Engineer: The target is an ASCH domain-containing protein from Bacillus, and the binder is a nanobody.

Target sequence: MNETVHDLKIMPQYLWAVKTGIKGFEIRKNDREFQVGDILRLREYKDGQYTGRLVLGRITFITSFEQKDNYVVLNFKRLRLDEAV

Starting nanobody: QVQLVESGGGVVQPGRSLRLSCAASGFTIGYSITGWYRQAPGKQRELVASIFPGTDGAYYADSVKGRFTISRDNSKNTMYLQMNSLKPEDTAVYYCAKHGFLGDDDDDNVWGQGTQVTVSS

Folding the sequences together gives this model.
């Protein structure tokens, strides 16, 4: 079973919120055919550069309900590094 | 219709404190991700602190941790930045912002007009 990995940039405050468990979702333009079970690789981006910090999450639920056209809510469960491989 | 108005800036000596206020209208601050940014002359705007809805949790830039505290008063629809132990390096225009869609872009943020903070002896 193939799992698609999506690289997405994320600003530092949102990465912090994901890592601390405050935020378990992202709202993104649906430009990559996201599917439940796919992996989000959320890479911290600051001042025009990737910092090297990241979080992995498996998409558990997708909805476009009440969103702007072509946007989706991606609910995900954070993965530990030993779970992502 | 979404508006943010900063106040409380000024000129202070190093080691002193200031409290900035951000009055919000057109949205409920307690349901939004909001934050404080600053821009020094000749530099890019940088995130200082951000506060998340439904929690006391706040993000702080490393340069201000332990000195600055972000907070909000939902009854007044207002966000605050308490700035203690101010340094000349904190001199900047401070902006409050309502964060837009996305964790990956601040182009959709709604910005206030800014308030000047100058720390000089």
């Amino acid at each position: 079973m193939n799992e698609t990995v999506h690289d997405l940039k994320i600003m530092p405050q949102y990465l912090w919120a994901v890592k601390t468990g405050i935020k378990g979702f992202e709202i993104r333009k649906n430009d990559r055919e996201f599917q439940v079970g796919d992996i989000l690789r959320l890479r911290e981006y600051k001042d025009g550069q990737y910092t090297g910090r990241l979080v992995l999450g498996r998409i558990t639920f997708i909805t476009s309900f009440e969103q702007k056209d072509n946007y989706v809510v991606l609910n995900f469960k954070r993965l530990r590094l030993d779970e992502a491989v | 219709q979404v508006q943010l108005v900063e106040s409380g800036g000024g000129v202070v000596q190093p080691g002193r404190s200031l409290r900035l206020s951000c009055a919000a209208s057109g949205f409920t601050i307690g349901y939004s991700i909001t934050g404080w940014y600053r821009q020094a002359p000749g530099k890019q705007r940088e995130l200082v602190a951000s506060i998340f809805p439904g929690t006391d949790g706040a993000y702080y830039a490393d340069s201000v941790k332990g000195r600055f505290t972000i907070s909000r008063d939902n009854s007044k629809n207002t966000m605050y930045l308490q700035m203690n132990s101010l340094k000349p390096e904190d001199t900047a225009v401070y902006y409050c912002a309502k964060h837009g869609f996305l964790g990956d872009d601040d182009d959709d943020n709604v910005w206030g007009q800014g308030t000047q903070v100058t720390v000089s002896s």

How does the starting design sit?

Analyst: The structures and binding effects here all come from computational prediction, and none is measured. Numbering is sequential along each chain, with no antibody scheme.

The binder's CDR2 covers the target's helical residues Pro12, Gln13, Tyr14, Trp16 and Ala17, plus loop residue Ile22. Binder Ile33 in CDR1 meets target Tyr14, and framework Leu47 meets target Gln13. CDR3 reaches the target's Tyr14, loop residue Met11, and strand residues Lys9, Ile27, Arg28 and Tyr71.

Engineer: The first candidate mutates the binder with Ala58Trp and Phe101Trp. Ala58 in CDR2 grazes target Trp16, and Phe101 in CDR3 rests on target Ile27. What happens?

Analyst: The pair is predicted to be damaging. The model cannot place this candidate with confidence, so its contacts are unknown. Added bulk may be the trouble, but neither tryptophan can be singled out. The start remains the working design.

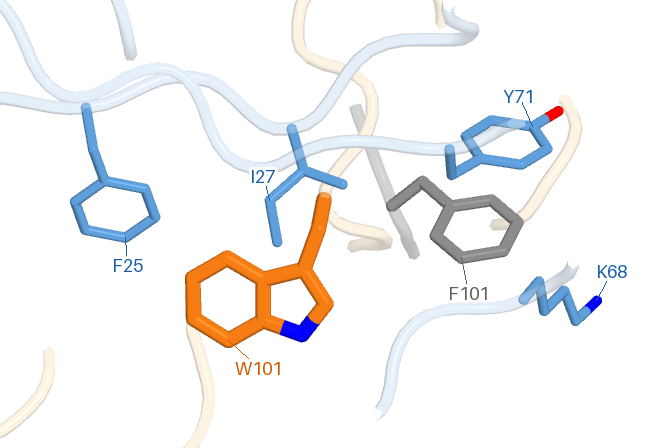
Phe101Trp is overlaid on the earlier pose, with the old side chain gray, the new one orange, and target Phe25, Ile27, Lys68 and Tyr71 blue. Dashes in these pictures mark polar contacts in a single prediction; the text counts only contacts that most of the models share.

Engineer: What about Asp104Tyr in CDR3? The aspartate lies against target Lys9 and Arg28, forming a salt bridge with the arginine.

Analyst: It is predicted to be tolerated, without gain, and is not kept. Tyrosine touches both residues but gives up the salt bridge, and binder Ile33 leaves target Tyr14. A ring against those long side chains may compensate for the lost charge pairing.

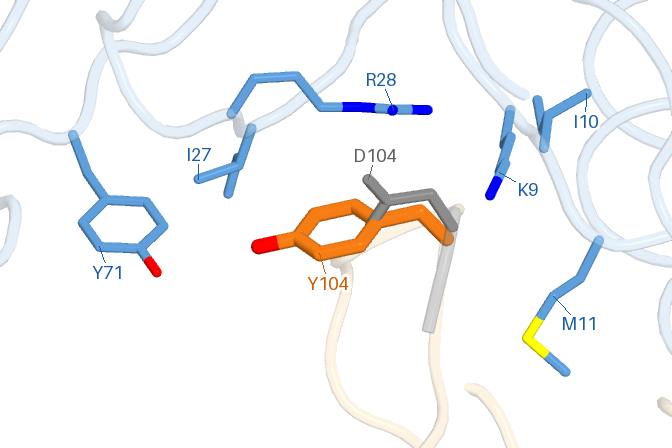
Asp104Tyr is shown with target Lys9, Arg28 and nearby residues.

Engineer: Ser50 in CDR2 touches target Gln13. How does Ser50Thr fare?

Analyst: The predicted effect is positive, and Thr50 enters the working design. Its partner is still Gln13. Threonine retains the hydroxyl and adds a methyl group, which probably fills a little space against the helix.

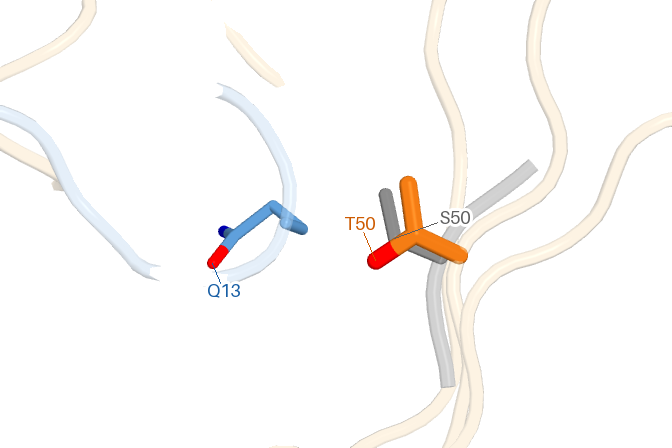
Ser50Thr is shown beside target Gln13.

Engineer: Gly103 in CDR3 shares a backbone-to-backbone hydrogen bond with target Met11. What does Gly103Ser do?

Analyst: This candidate is more likely to bind, by the model, and is carried forward. Serine keeps the backbone bond, contacts target Ile10 and Tyr14, and hydrogen bonds to target Glu26 and Arg28. Binder Phe101 also renews its contact with target Ile27. The small hydroxyl seems to satisfy polar groups that glycine cannot reach.

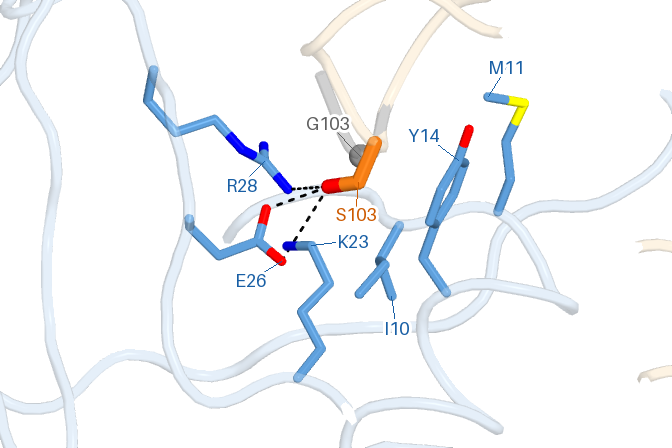
Gly103Ser is shown among target Ile10, Met11, Tyr14, Glu26 and Arg28.

Engineer: With Ser103 next door, Asp104 still touches target Lys9 and pairs with target Arg28. How does Asp104Tyr compare here?

Analyst: The predicted effect is neutral, so Asp104 stays. Tyrosine meets both residues without the salt bridge, suggesting that the charge is dispensable.

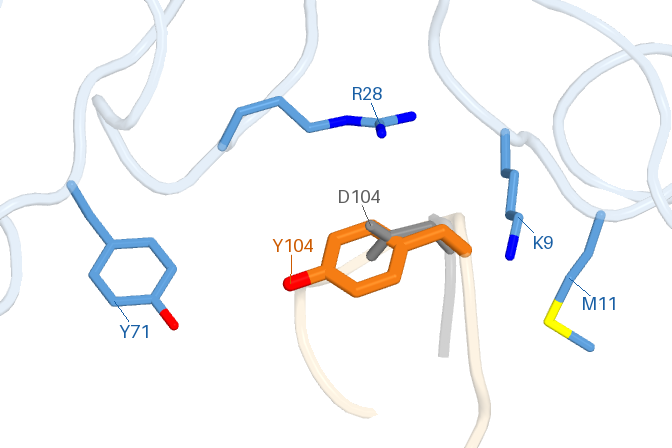
Asp104Tyr is shown near target Lys9, Met11, Arg28 and Tyr71.

Engineer: Gly57 in CDR2 only brushes target Trp16 and Ile22. What about Gly57Arg?

Analyst: Predicted binding is about the same, and glycine stays. Arginine lies along target Thr20 and Ile22 and hydrogen bonds to the Thr20 backbone. Restraining such a flexible side chain may cost as much as those contacts return.

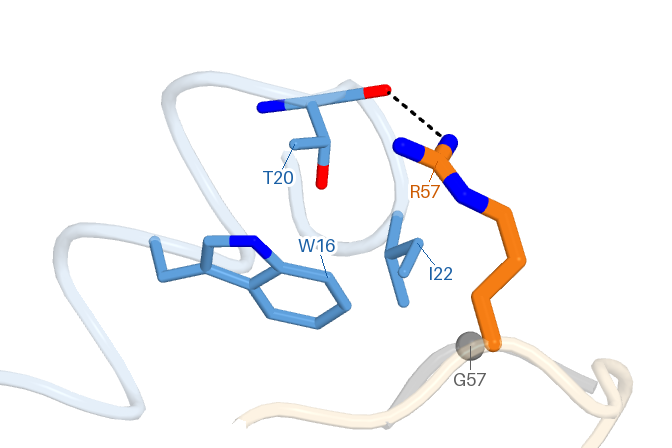
Gly57Arg is shown with target Trp16, Thr20 and Ile22.

Engineer: Take Asp104Asn with Asp105Gln. Asp104 has its contacts with target Lys9 and Arg28, while its CDR3 neighbor Asp105 skims target Met11. What follows?

Analyst: The pair is predicted to be tolerated, and the working design is unchanged. Asn104 keeps both partners without the salt bridge, and Gln105 remains peripheral. Binder Ile33 and Phe52 lose contact with target Tyr14. Neither negative charge appears essential.

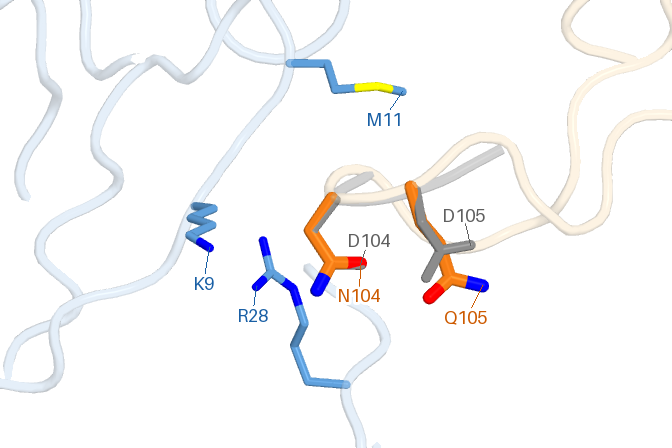
Asp104Asn and Asp105Gln are shown with target Lys9, Met11 and Arg28.

Engineer: And His99Leu with Asp105Thr? His99 in CDR3 hydrogen bonds to target Tyr14, and Asp105 hardly reaches target Met11.

Analyst: Together they are predicted to be advantageous, and both join the working design. Leu99 settles against target Gln13, while the backbone of binder Gly100 takes over hydrogen bonding to Tyr14. Thr105 stays marginal. Binder Ile33 and Phe101 lose their contacts with target Tyr14 and Ile27, respectively. Gaining nonpolar contact while keeping Tyr14 bonded could explain the result, though neither mutation is isolated.

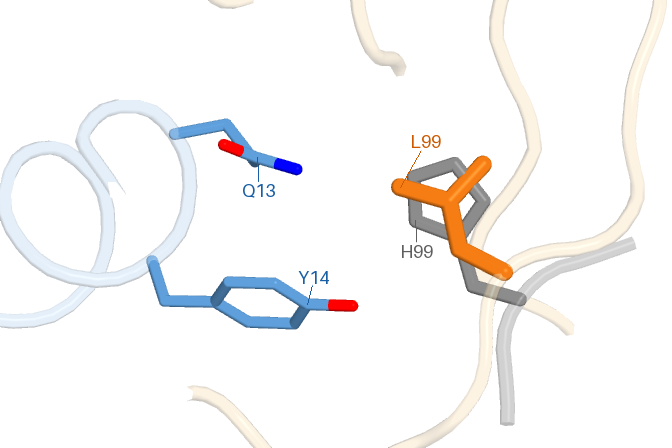
His99Leu is shown beside target Gln13 and Tyr14.

Engineer: Leu102 in CDR3 sits against target Ile27 and Tyr71. How does Leu102Trp do?

Analyst: It makes the nanobody less likely to bind, by the model, so leucine stays. Tryptophan keeps both partners and adds target Lys68, so the contacts alone do not explain the drop. The large, rigid ring may fit this surface less comfortably.

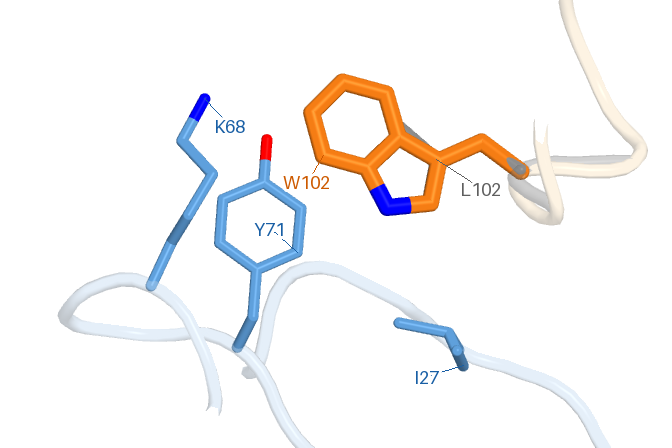
Leu102Trp is shown with target Ile27, Lys68 and Tyr71.

Engineer: Consider Tyr59Leu with Gly100Trp. Tyr59 in CDR2 spans target Pro12, Gln13 and Trp16, and Gly100 in CDR3 has that backbone bond to target Tyr14. What is the effect?

Analyst: The predicted effect is strongly negative, and both are dropped. Leu59 no longer reaches Pro12, while Trp100 keeps the backbone bond and adds nothing. Binder Phe52 loses target Tyr14 and binder Thr55 loses target Ile22, although binder Tyr37 gains a hydrogen bond to target Gln13. Reduced helix coverage, bulk replacing a flexible glycine, or both could be responsible.

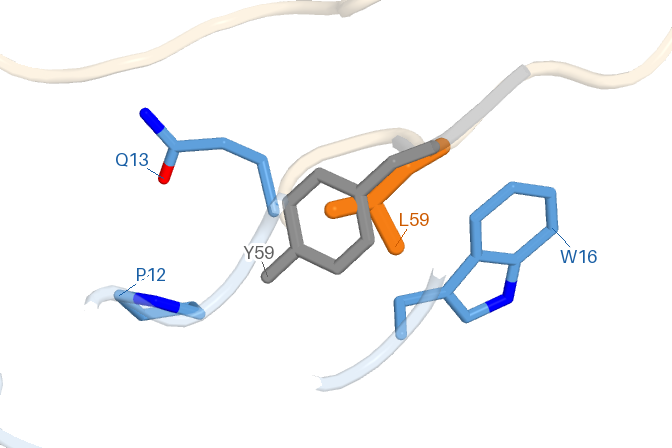
Tyr59Leu is shown against target Pro12, Gln13 and Trp16.

Engineer: What about Gly57Ser with Ser103Glu? Gly57 grazes target Trp16. Ser103 touches target Ile10 and Tyr14 and hydrogen bonds to target Met11, Glu26 and Arg28.

Analyst: This candidate is far less likely to bind, by the model, and is set aside. Glu103 keeps Met11 and Tyr14 and forms a salt bridge with target Lys23, but loses serine's other contacts and brings negative charge close to Glu26. Ser57 makes only faint contact. Binder Phe52, Thr55 and Leu102 lose contacts, while Phe101 regains target Ile27. Repulsion and lost hydrogen bonds at 103 are the likeliest cause, though Ser57 may contribute.

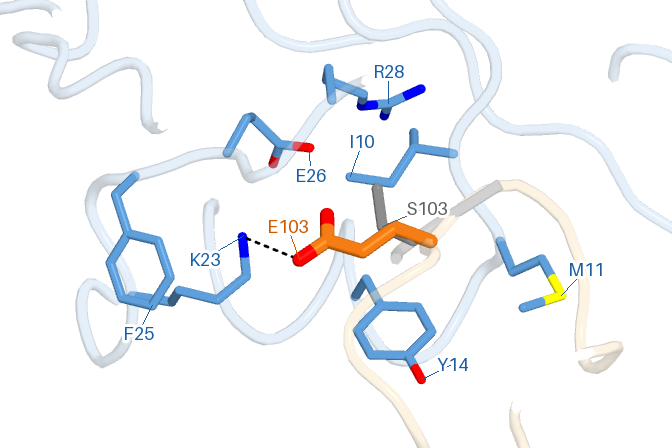
Ser103Glu is shown among target residues including Met11, Tyr14, Lys23, Glu26 and Arg28.

Engineer: Thr50 rests against target Gln13. What does Thr50His do?

Analyst: It is predicted to be severely damaging, so threonine stays. Histidine still meets Gln13, but binder Leu99 loses that residue and binder Phe52 loses target Tyr14. The site seems to have room for an extra methyl group, whereas a ring disturbs its neighbors.

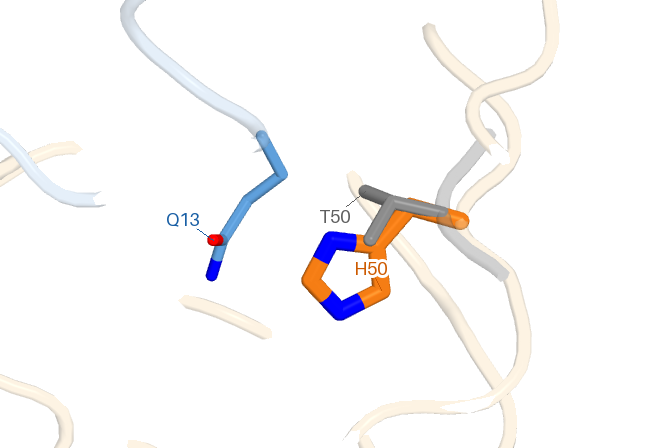
Thr50His is shown beside target Gln13.

Engineer: The working design now includes Leu99 and Thr105, with Asp104 still against target Lys9 and Arg28. How does Asp104Tyr fare in this setting?

Analyst: The model finds it about equally likely to bind, and it is not adopted. Tyrosine again keeps both partners and forfeits the salt bridge, apparently an even trade.

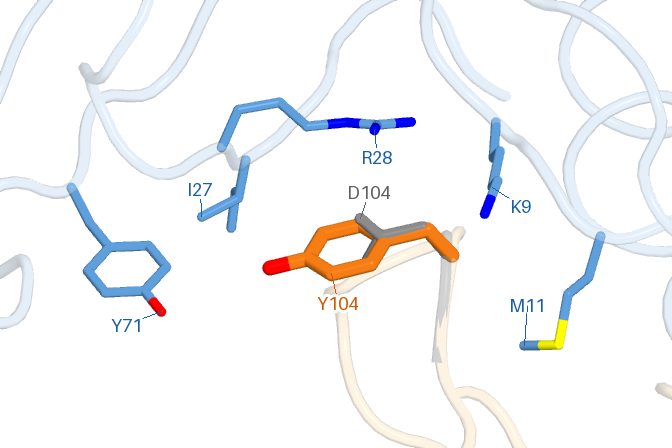
Asp104Tyr is shown with target Lys9, Met11, Ile27, Arg28 and Tyr71.

Engineer: What of Ala58Leu with Thr105Phe? The old residues only skim target Trp16 and Met11, respectively.

Analyst: A large negative effect is predicted, and neither is kept. The bigger side chains still scarcely reach the target, while binder Phe52 and Thr55 lose target Tyr14 and Ile22. Bulk at either position may shift the loops without adding useful contact.

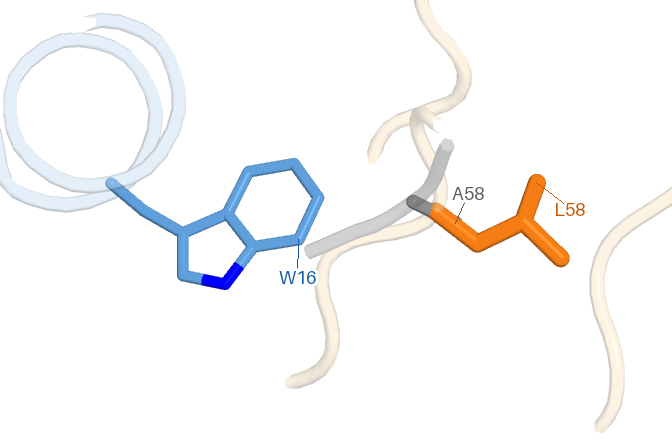
Ala58Leu is shown near target Trp16.

Engineer: Suppose Phe101Ile comes with Asp104Tyr. Phe101 now leans on target Phe25, and Asp104 touches target Lys9 and pairs with target Arg28. What happens?

Analyst: The combination is predicted to be advantageous and becomes the working design. Ile101 contacts both Phe25 and Ile27 on the target's strand. Tyr104 lies against Lys9 and Arg28, and binder Phe52 loses target Tyr14. Since Asp104Tyr alone is neutral on the same background, the gain points to Ile101, by itself or in concert with the tyrosine. Its compact, branched shape may suit that hydrophobic patch.

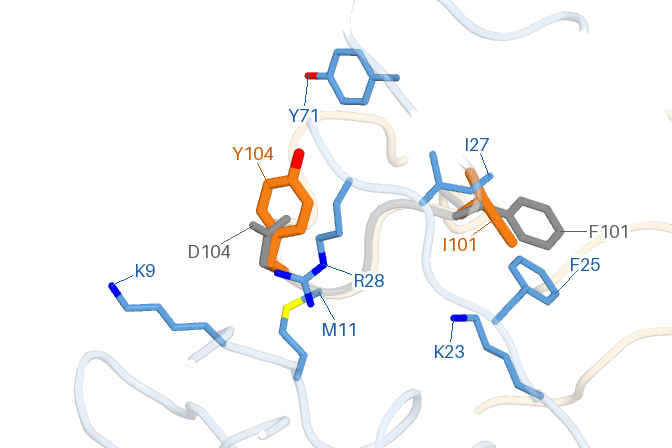
Phe101Ile and Asp104Tyr are shown with target residues including Lys9, Phe25, Ile27 and Arg28.

Engineer: Phe52 in CDR2 covers target Gln13, Trp16, Ala17 and Ile22. How about Phe52Val?

Analyst: The predicted effect is negative, and phenylalanine stays. Valine retains only Ala17 and Ile22. Contacts shift elsewhere, with gains at binder Tyr37, Pro53 and Leu99 and losses at binder Tyr59, Leu102 and Tyr104. Valine is probably too short to cover the helix as a ring does.

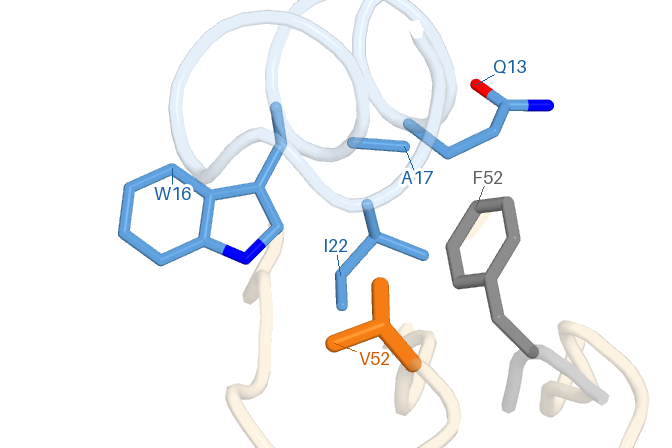
Phe52Val is shown with target Gln13, Trp16, Ala17 and Ile22.

Engineer: And Phe52Tyr with Gly57Val? Phe52 covers that same patch, and Gly57 brushes target Trp16 and Ile22.

Analyst: They are predicted to be tolerated, with no advantage, and are not carried forward. Tyr52 keeps target Trp16, Ala17 and Ile22 and hydrogen bonds to the target's Gln13 backbone. Val57 meets target Thr20 and Ile22. Binder Tyr37, Ala58 and Leu99 gain contacts, while Tyr104 loses target Lys9. The result fits a preference for an aromatic ring at 52, though the contacts do not explain why the additions bring no gain.

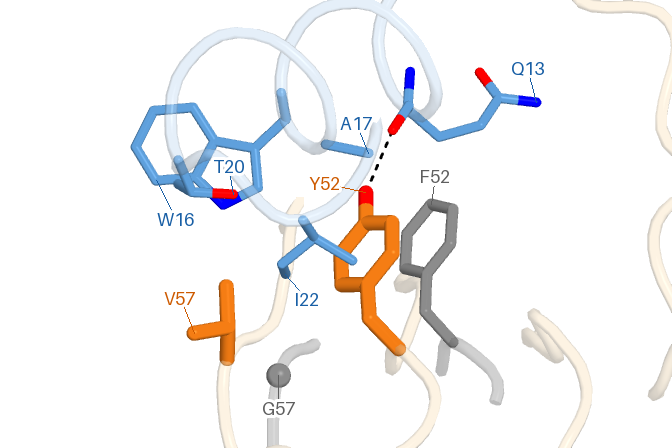
Phe52Tyr and Gly57Val are shown with target Gln13, Trp16, Ala17, Thr20 and Ile22.

Engineer: Which candidate ranks highest overall?

Analyst: The one carrying Ser50Thr, His99Leu, Phe101Ile, Gly103Ser, Asp104Tyr and Asp105Thr. By the model, it is far more likely to bind than the start, and its interface is predicted with confidence.

Its sequence: QVQLVESGGGVVQPGRSLRLSCAASGFTIGYSITGWYRQAPGKQRELVATIFPGTDGAYYADSVKGRFTISRDNSKNTMYLQMNSLKPEDTAVYYCAKLGILSYTDDDNVWGQGTQVTVSS

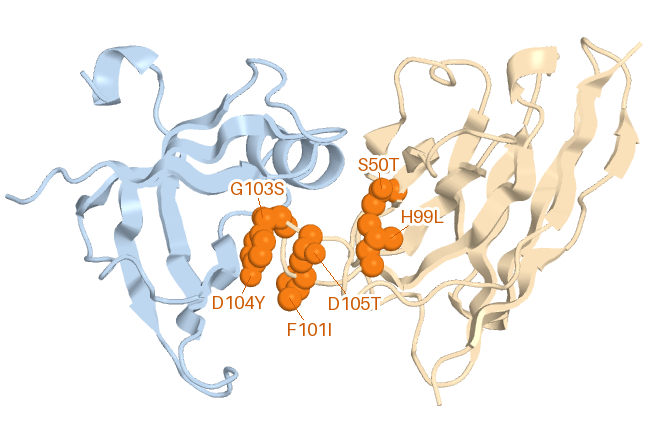
The whole final complex is shown with the target pale blue, the binder pale orange, and side chains that differ from the start as orange spheres.

Engineer: What does this target want from a binder?

Analyst: Over the target's helix, the predictions favor an aromatic ring at binder position 52 and a small, branched threonine at 50. Binder Tyr59, Leu99 and Gly100 complete that face, although their evidence comes from paired mutations.

Along the target's strands, they favor medium-sized aliphatic side chains, as in binder Ile101 and Leu102. At 103 they favor serine, whose backbone bonds to target Met11 while its hydroxyl can reach target Glu26 and Arg28. Binder position 104 accepts aspartate, asparagine or tyrosine, and extra contacts from 57 bring no evident benefit.

The predictions argue against histidine at 50, tryptophan at 102 and shrinking 52 to valine. More tentatively, they disfavor negative charge near target Glu26 and bulky side chains at binder positions 58, 100 and 105.